# Nanobody design against a TetR family transcriptional regulator

The nanobody covers a largely helical surface of a TetR family transcriptional regulator, where nonpolar side chains lie among arginines and acidic residues, with loops adjoining the helices.

Target sequence: MPPTARALARETVTASILAAARARLTDEGPAQLSLRAVARDVGMVSSAVYRYFPSRDDLLTALLVADYDELGAAVEDADRAAGPDPGTRWVATCRAIRQWSVTHPGDFALLYGSPVPGYVAPRETIEPASRTTFVLVRVVADAVASGAAAPETRDGTDGRPGSPTAPTAAPGVAGPAVADAVASLRAADLALPDEVLVRTLMAWSTVFGSISFELFGHFVGSVSDGAAYFDQVVARLADDLGFAARF

Starting nanobody: QVQLQESGGGLVQTGGSLRLSCKASGRTSNLLLMAWSRQAPGKQREFVASIFLNSGRTYYSGSVKGRFTVSRDNAKETVYLQMNDLKPEDSAVYYCAAVQRDSPHAPFNGTIYWGRGTQVTVSS

The two are predicted to dock like this:
């Protein structure tokens, strides 16, 4: 059944409210978000906006879902467009995360910055938030399976150190230190050693941490070309994971 | 706790089709996704396909993309794997998994539940 004119109008107004709220995230940050101010931006009295978002927390939740889904879609699209090579997919997905983030710094701060006081993200944000991490995990799993067709051991019989896929070491950093196995990682590829799961968590935190430092000014005076530096980080993370990034 | 009940495995000739089912029961309200993995004798268990339960977004390994389709029926709390154009290398025990997450703040944390597996044998 096609949507009614009323349903389309509501959808349009909801989108306008969200767009105005996102603009304020960039200018003022998520802690300063006000339904009254957003209502003014879209030309609505405050009481009318409450019919769409009964509270600030409802607006924050809608922003989280929209932003996680937008980032997730960008990352999924970049992975799809990169073709079958996991090394190319790794570069494409990491670059998509950075590109989205530098284009949407206020939204990045909402998703990955400081917690918003008094707000607890509800369950409906979980699946949207999982889209980006699932793509990263899938790319790593595919890269390890194909790029390490004969995985080298770090502490194996040949004595060469440095392989990120060293399966015979003593109980490693992946044991109790990562209490509760990462469910999406384990569901996505049961063949990944715990060591690779830990390194994937490190890669995720490094990608987002590098972007965070870039956006919040922590590289001023140290990094003159953020995109080029980020590509070097991406390459080194792939090396740590046991495969080659392909630019 | 979540229990997974797999069905639909069996013997099929090369080029044939099978449909696997996995019914979830118990505390299923916060399941994030369900997935299929497989393990052939002497090989590591490998990812086959997954589906996010709210959106229906699907993901496939390269080895099955275009031949296998994962789908869901949330009312029955069941996930399916339609396997077409089967090859001898698809012979394996197929496992269903369900991922339960309670918080977005722990992006890699969650509880995983496994089924007991169902055997698929593709004869030449």

Residues are numbered sequentially along each chain, without an antibody numbering scheme. Nothing here is measured: the structures are predictions, and each effect on binding is judged from how the modelled interface scores. Each design is made from the best one so far, called the parent, and compared with it.

1. The first design has histidine in place of Arg101 in the nanobody's third binding loop, CDR3. Predicted affinity falls, and the starting nanobody remains the parent. The arginine lies against target Ile126 and hydrogen-bonds to target Ser130. A shorter histidine may be unable to do both in this setting, but the variant has no reliably modelled position in which to check.

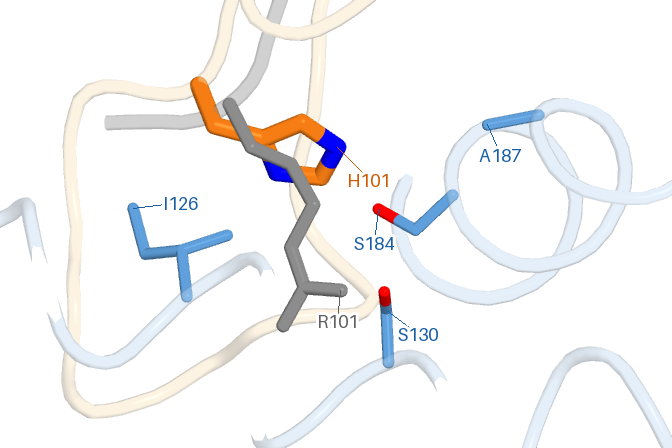
Histidine (orange) in place of Arg101 (gray), with target Ile126, Ser130, Ser184 and Ala187 in blue. These views use one predicted model apiece and draw its polar contacts as dashes; the text follows the consensus of the predictions, so the two can differ.

2. This design puts tyrosine in place of Ser29 in CDR1, with glutamine in place of Arg101 and tyrosine in place of Pro107 in CDR3. It is superior by the score and becomes the parent. Gln101 keeps the contact with target Ile126 but gives up the bond to Ser130, and neither tyrosine touches the target consistently. The nanobody shifts, so that its Arg57 forms salt bridges with target Glu76 and Glu127 and its Gly62 gains a backbone hydrogen bond with target Asp142. These gains may outweigh the contacts lost in the move, although no single replacement can be credited.

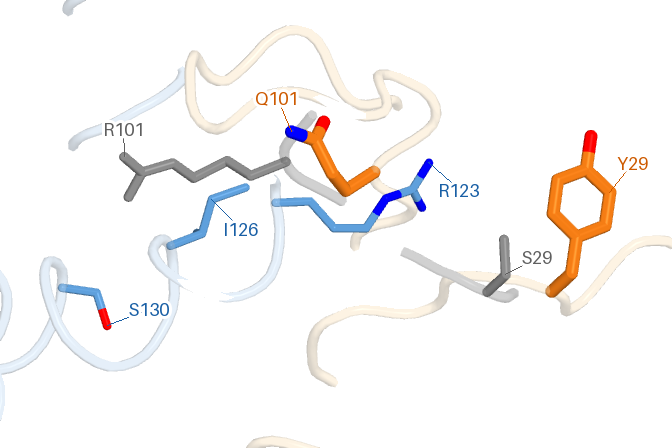
Glutamine in place of Arg101 and tyrosine in place of Ser29, with target Arg123, Ile126 and Ser130.

3. Proline in place of Leu33, glutamine in place of Phe52 and arginine in place of Phe108 alter all three binding loops. The predicted effect is strongly negative, and the parent stands. In the parent, Leu33 and Phe52 both meet target Phe134, while Leu33 and Phe108 both meet target Ala187. The variant cannot be placed with confidence, but trading two aromatic rings for polar groups and constraining the backbone with proline plausibly disrupts this nonpolar contact.

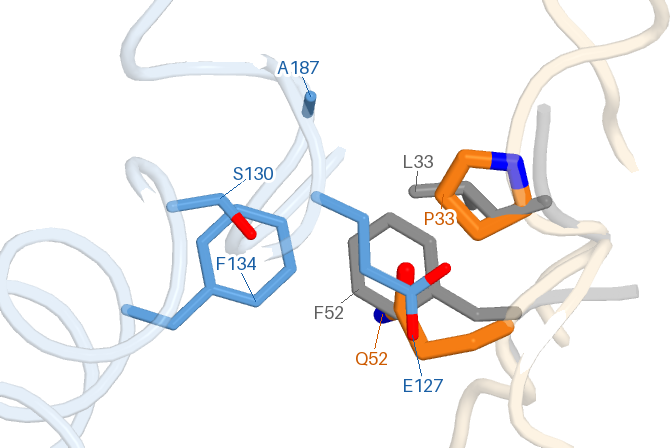
Glutamine in place of Phe52 and proline in place of Leu33, overlaid on the parent's pose beside target Glu127, Ser130, Phe134 and Ala187.

4. With glutamine in place of Asn30 and threonine in place of Leu32 in CDR1, plus arginine in place of Ser103 in CDR3, predicted affinity falls. None is kept. The hydrogen bonds from nanobody positions 30 and 103 to target Arg123 disappear, as do backbone bonds involving nanobody Asp102 and Pro104. The small threonine also loses leucine's contact with target Ile126. A looser hold around Arg123 is a likely cause.

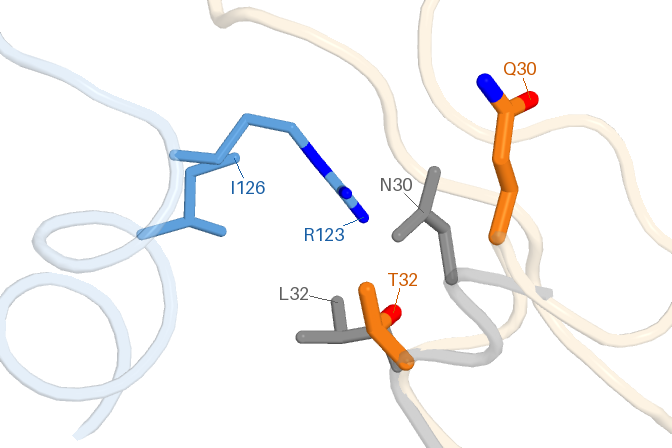
Glutamine in place of Asn30 and threonine in place of Leu32, with target Arg123 and Ile126.

5. Next come aspartate in place of Asn30, histidine in place of Gln101 and tyrosine in place of His105. The combination is computed to be favorable, and all three pass into the new parent. Asp30 and His101 each make a backbone hydrogen bond with target Arg123, and His101 rests against both that arginine and target Ile126. In CDR3, Tyr105 preserves the contact with target Val120. Some bonds are lost, including the bridge from nanobody Arg57 to target Glu76. Histidine at 101 is unfavorable in design 1, so either its surroundings matter or the other replacements compensate for it.

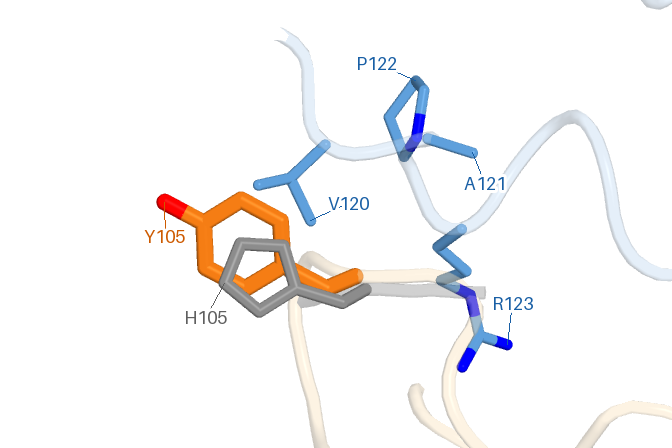
Tyrosine in place of His105, with target Val120, Ala121, Pro122 and Arg123.

6. This design carries tyrosine in place of Phe52 and methionine in place of Tyr59 in CDR2, with leucine in place of Ala106 in CDR3. It is far inferior by the score and is set aside. Both CDR2 positions still touch target Phe134, and Tyr52 even adds a hydrogen bond to target Ser130. However, Leu106 loses alanine's close contact and backbone pairing with target Ala121, and the nanobody shifts, losing backbone bonds to target Arg123. An added hydrogen bond does not guarantee a better interface.

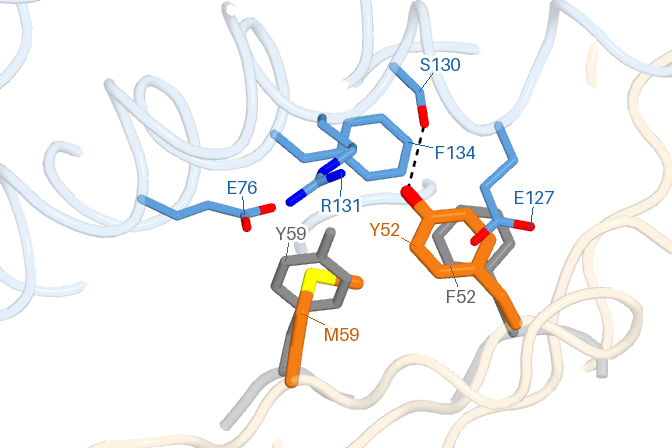
Tyrosine in place of Phe52 and methionine in place of Tyr59, with target Glu76, Glu127, Ser130, Arg131 and Phe134.

7. Valine in place of Ser55 in CDR2 is combined with histidine in place of Ala97 and tryptophan in place of Tyr105 in CDR3. Together they are predicted to weaken binding greatly, so the parent is unchanged. Valine lacks the hydroxyl with which Ser55 bonds to target Glu127, and the other two replacements add bulk near target Leu190 and Val120. Lost bonding or crowding could be responsible, but the modelled complex is too uncertain to tell.

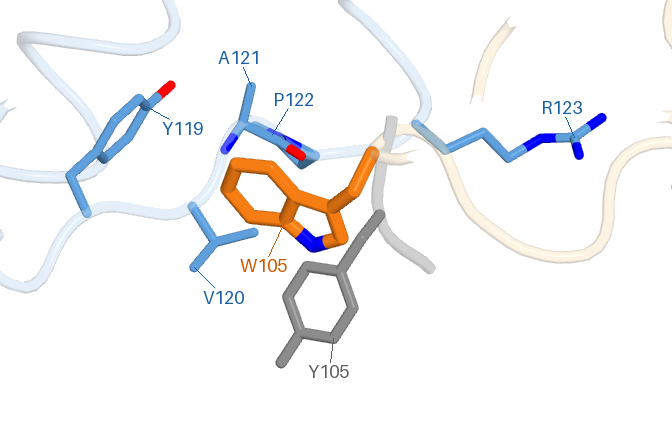
Tryptophan in place of Tyr105, overlaid on the parent's pose beside target Tyr119 through Arg123.

8. Leucine in place of His101 is the only replacement. Predicted affinity rises, and this design becomes the parent. Leucine gives up a backbone hydrogen bond with target Arg123 but still lies against target Arg123 and Ile126, and its nonpolar side chain probably suits their hydrocarbon portions. Elsewhere, nanobody Asp30 exchanges its backbone bond for a salt bridge with target Arg123, and nanobody Arg57 regains its bridge to target Glu76. Part of the benefit may therefore be indirect.

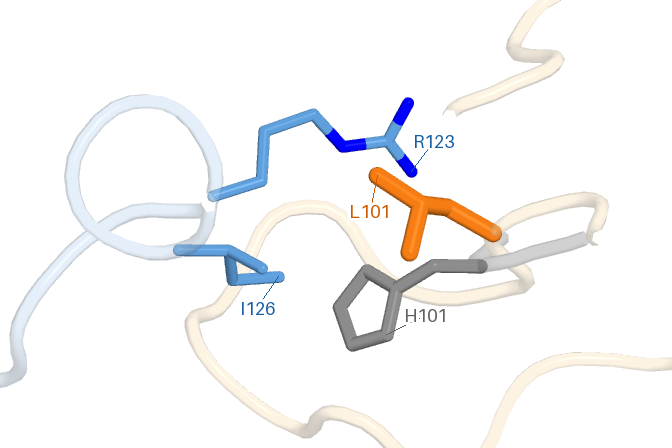
Leucine in place of His101, with target Arg123 and Ile126.

9. With serine in place of Tyr29, glycine in place of Asn54 in CDR2 and arginine in place of Leu101, predicted affinity falls sharply. The parent is retained. Position 29 has no lasting contact in either form. Gly54 gains a backbone bond with target Glu127, and Arg101 again bonds to target Ser130. Yet the nanobody moves, and its Arg57 loses the salt bridge to target Glu127, which may cost more than the new bonds return.

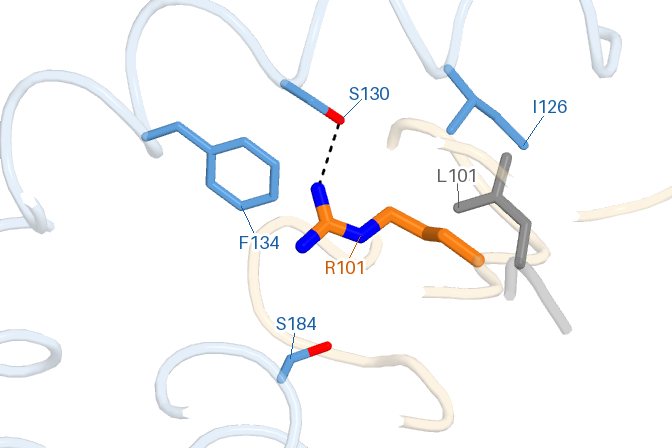
Arginine in place of Leu101, with the parent overlaid on the new pose beside target Ile126, Ser130, Phe134 and Ser184.

10. Glutamine in place of Arg57 is tested alone in CDR2. The predicted effect is strongly negative, and arginine stays. The salt bridges to target Glu76 and Glu127 give way to a hydrogen bond with Glu76. Although glutamine removes a close approach of like charges at target Arg131, it also loses the packing there. A long, positive side chain between the glutamates appears well worth that repulsion.

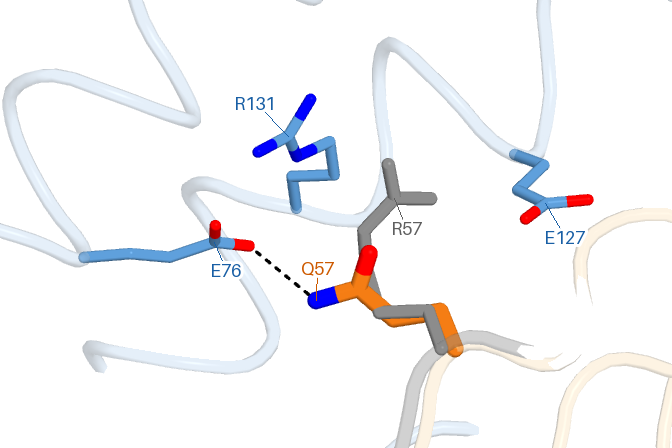
Glutamine in place of Arg57, with target Glu76, Glu127 and Arg131.

11. Alanine in place of Ser55, glutamine in place of Leu101 and isoleucine in place of Ala106 are together computed to be highly unfavorable, and none carries forward. Ala55 bonds to target Glu127 only through backbone, and Gln101 still meets target Ile126, but nanobody Asp30 loses its salt bridge to target Arg123. Ile106 loses contact with target Ala121, as leucine does in design 6. This suggests that the backbone pairing needs a small residue, though neither design isolates it.

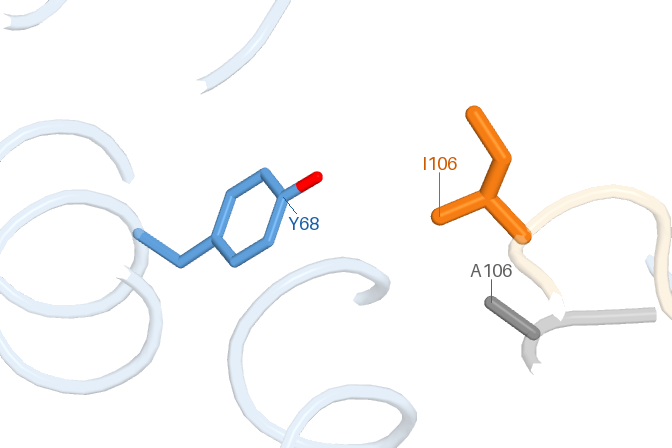
Isoleucine in place of Ala106, with the parent overlaid on the new pose and target Tyr68 drawn.

12. This design has lysine in place of Asn54, arginine in place of Ser55 and threonine in place of Pro104. It is inferior by the score, leaving the parent as it is. Lys54 only grazes target Glu127, and Thr104 preserves the CDR3 backbone bond with target Arg123. Arg55 reaches target Asp69 but sits near the positive target Arg131, while target Glu127 loses both the serine's hydrogen bond and the bridge from nanobody Arg57. Extra positive charge in CDR2 seems to disturb the existing pairing.

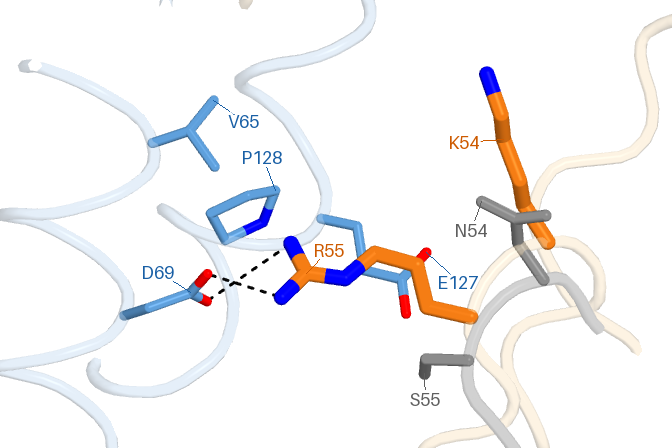
Arginine in place of Ser55 and lysine in place of Asn54, with target Val65, Asp69, Glu127 and Pro128.

13. Phenylalanine in place of Leu33 and leucine in place of Phe52 accompany proline in place of Tyr107. The set is predicted to weaken binding greatly and is dropped. Tyr107 has no stable contact to lose, whereas the other two positions share target Phe134. No dependable arrangement emerges for the variant, but since the exchange preserves their combined nonpolar character, shape may matter at each position.

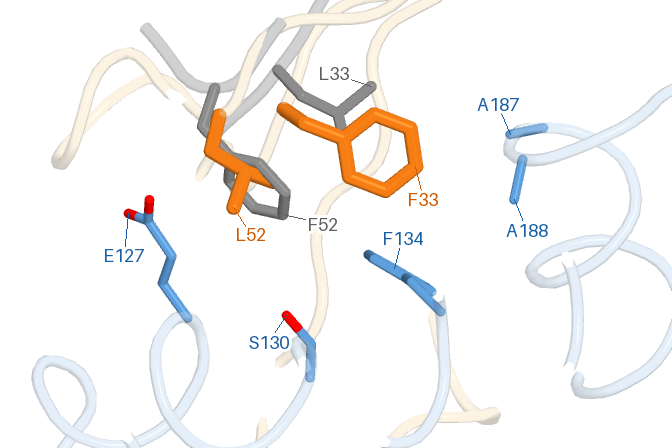
Phenylalanine in place of Leu33 and leucine in place of Phe52, with target Glu127, Ser130, Phe134, Ala187 and Ala188.

14. Glycine in place of Ser103 leaves predicted affinity about the same, and the parent keeps serine. In this comparison both residues make a backbone hydrogen bond with target Arg123, so the serine side chain appears to add little.

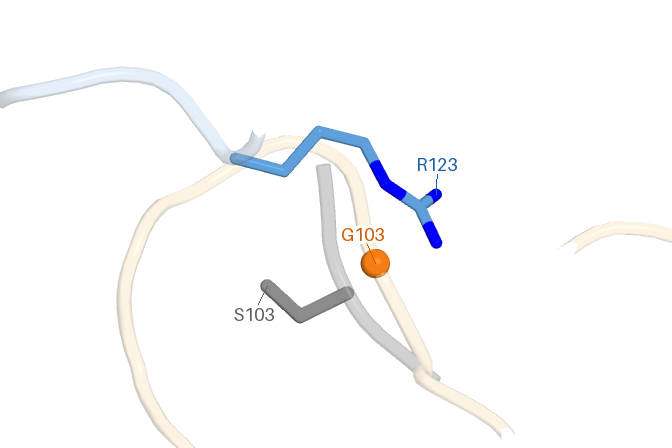
Glycine in place of Ser103, with target Arg123.

15. For serine in place of Asn109 in CDR3, the predicted effect is essentially neutral, and the parent stands. Asparagine only brushes target Asp180, and serine makes no persistent contact, as might be expected of a position at the edge of the interface.

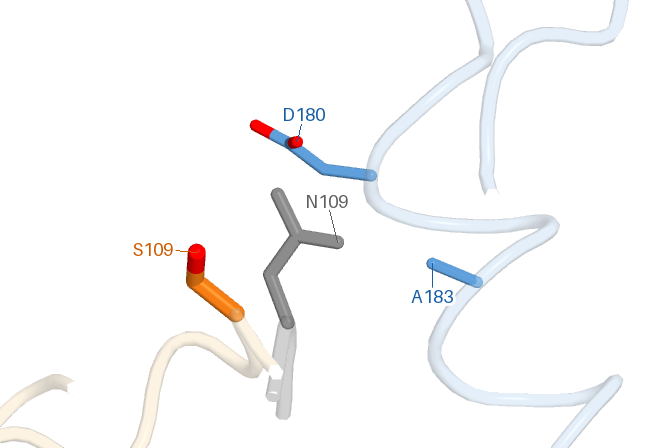
Serine in place of Asn109, with target Asp180 and Ala183.

Design 8 is the best overall, far superior to the start by the score and with a confidently predicted interface. It differs from the start in carrying Tyr29, Asp30, Leu101, Tyr105 and Tyr107.

Final nanobody: QVQLQESGGGLVQTGGSLRLSCKASGRTYDLLLMAWSRQAPGKQREFVASIFLNSGRTYYSGSVKGRFTVSRDNAKETVYLQMNDLKPEDSAVYYCAAVQLDSPYAYFNGTIYWGRGTQVTVSS

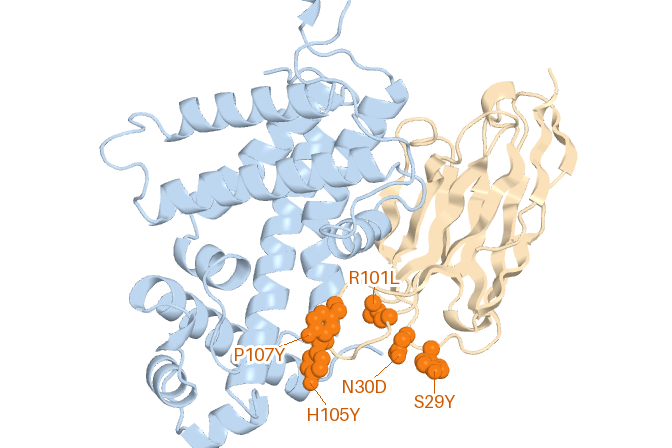
The final complex, with the target pale blue, the nanobody pale orange and the side chains that differ from the start as orange spheres.

The predictions favor a binder that combines fitted nonpolar contacts with well-placed charges. The clearest evidence, from single replacements, supports arginine at nanobody position 57, bridging target Glu76 and Glu127, and leucine at 101, against target Arg123 and Ile126. Combined replacements suggest keeping nanobody Leu33, Phe52 and Phe108 over the patch formed by target Phe134 and Ala187. They also point to an acidic residue at 30 facing target Arg123, a small hydroxyl-bearing one at 55 for target Glu127, and alanine at 106 beside target Ala121. Nanobody positions 103 and 109 tolerate smaller residues. The predictions disfavor removing the charge at 57 and, with less certainty, adding positive charges next to it, enlarging residue 106 or reshaping the side chains that meet target Phe134.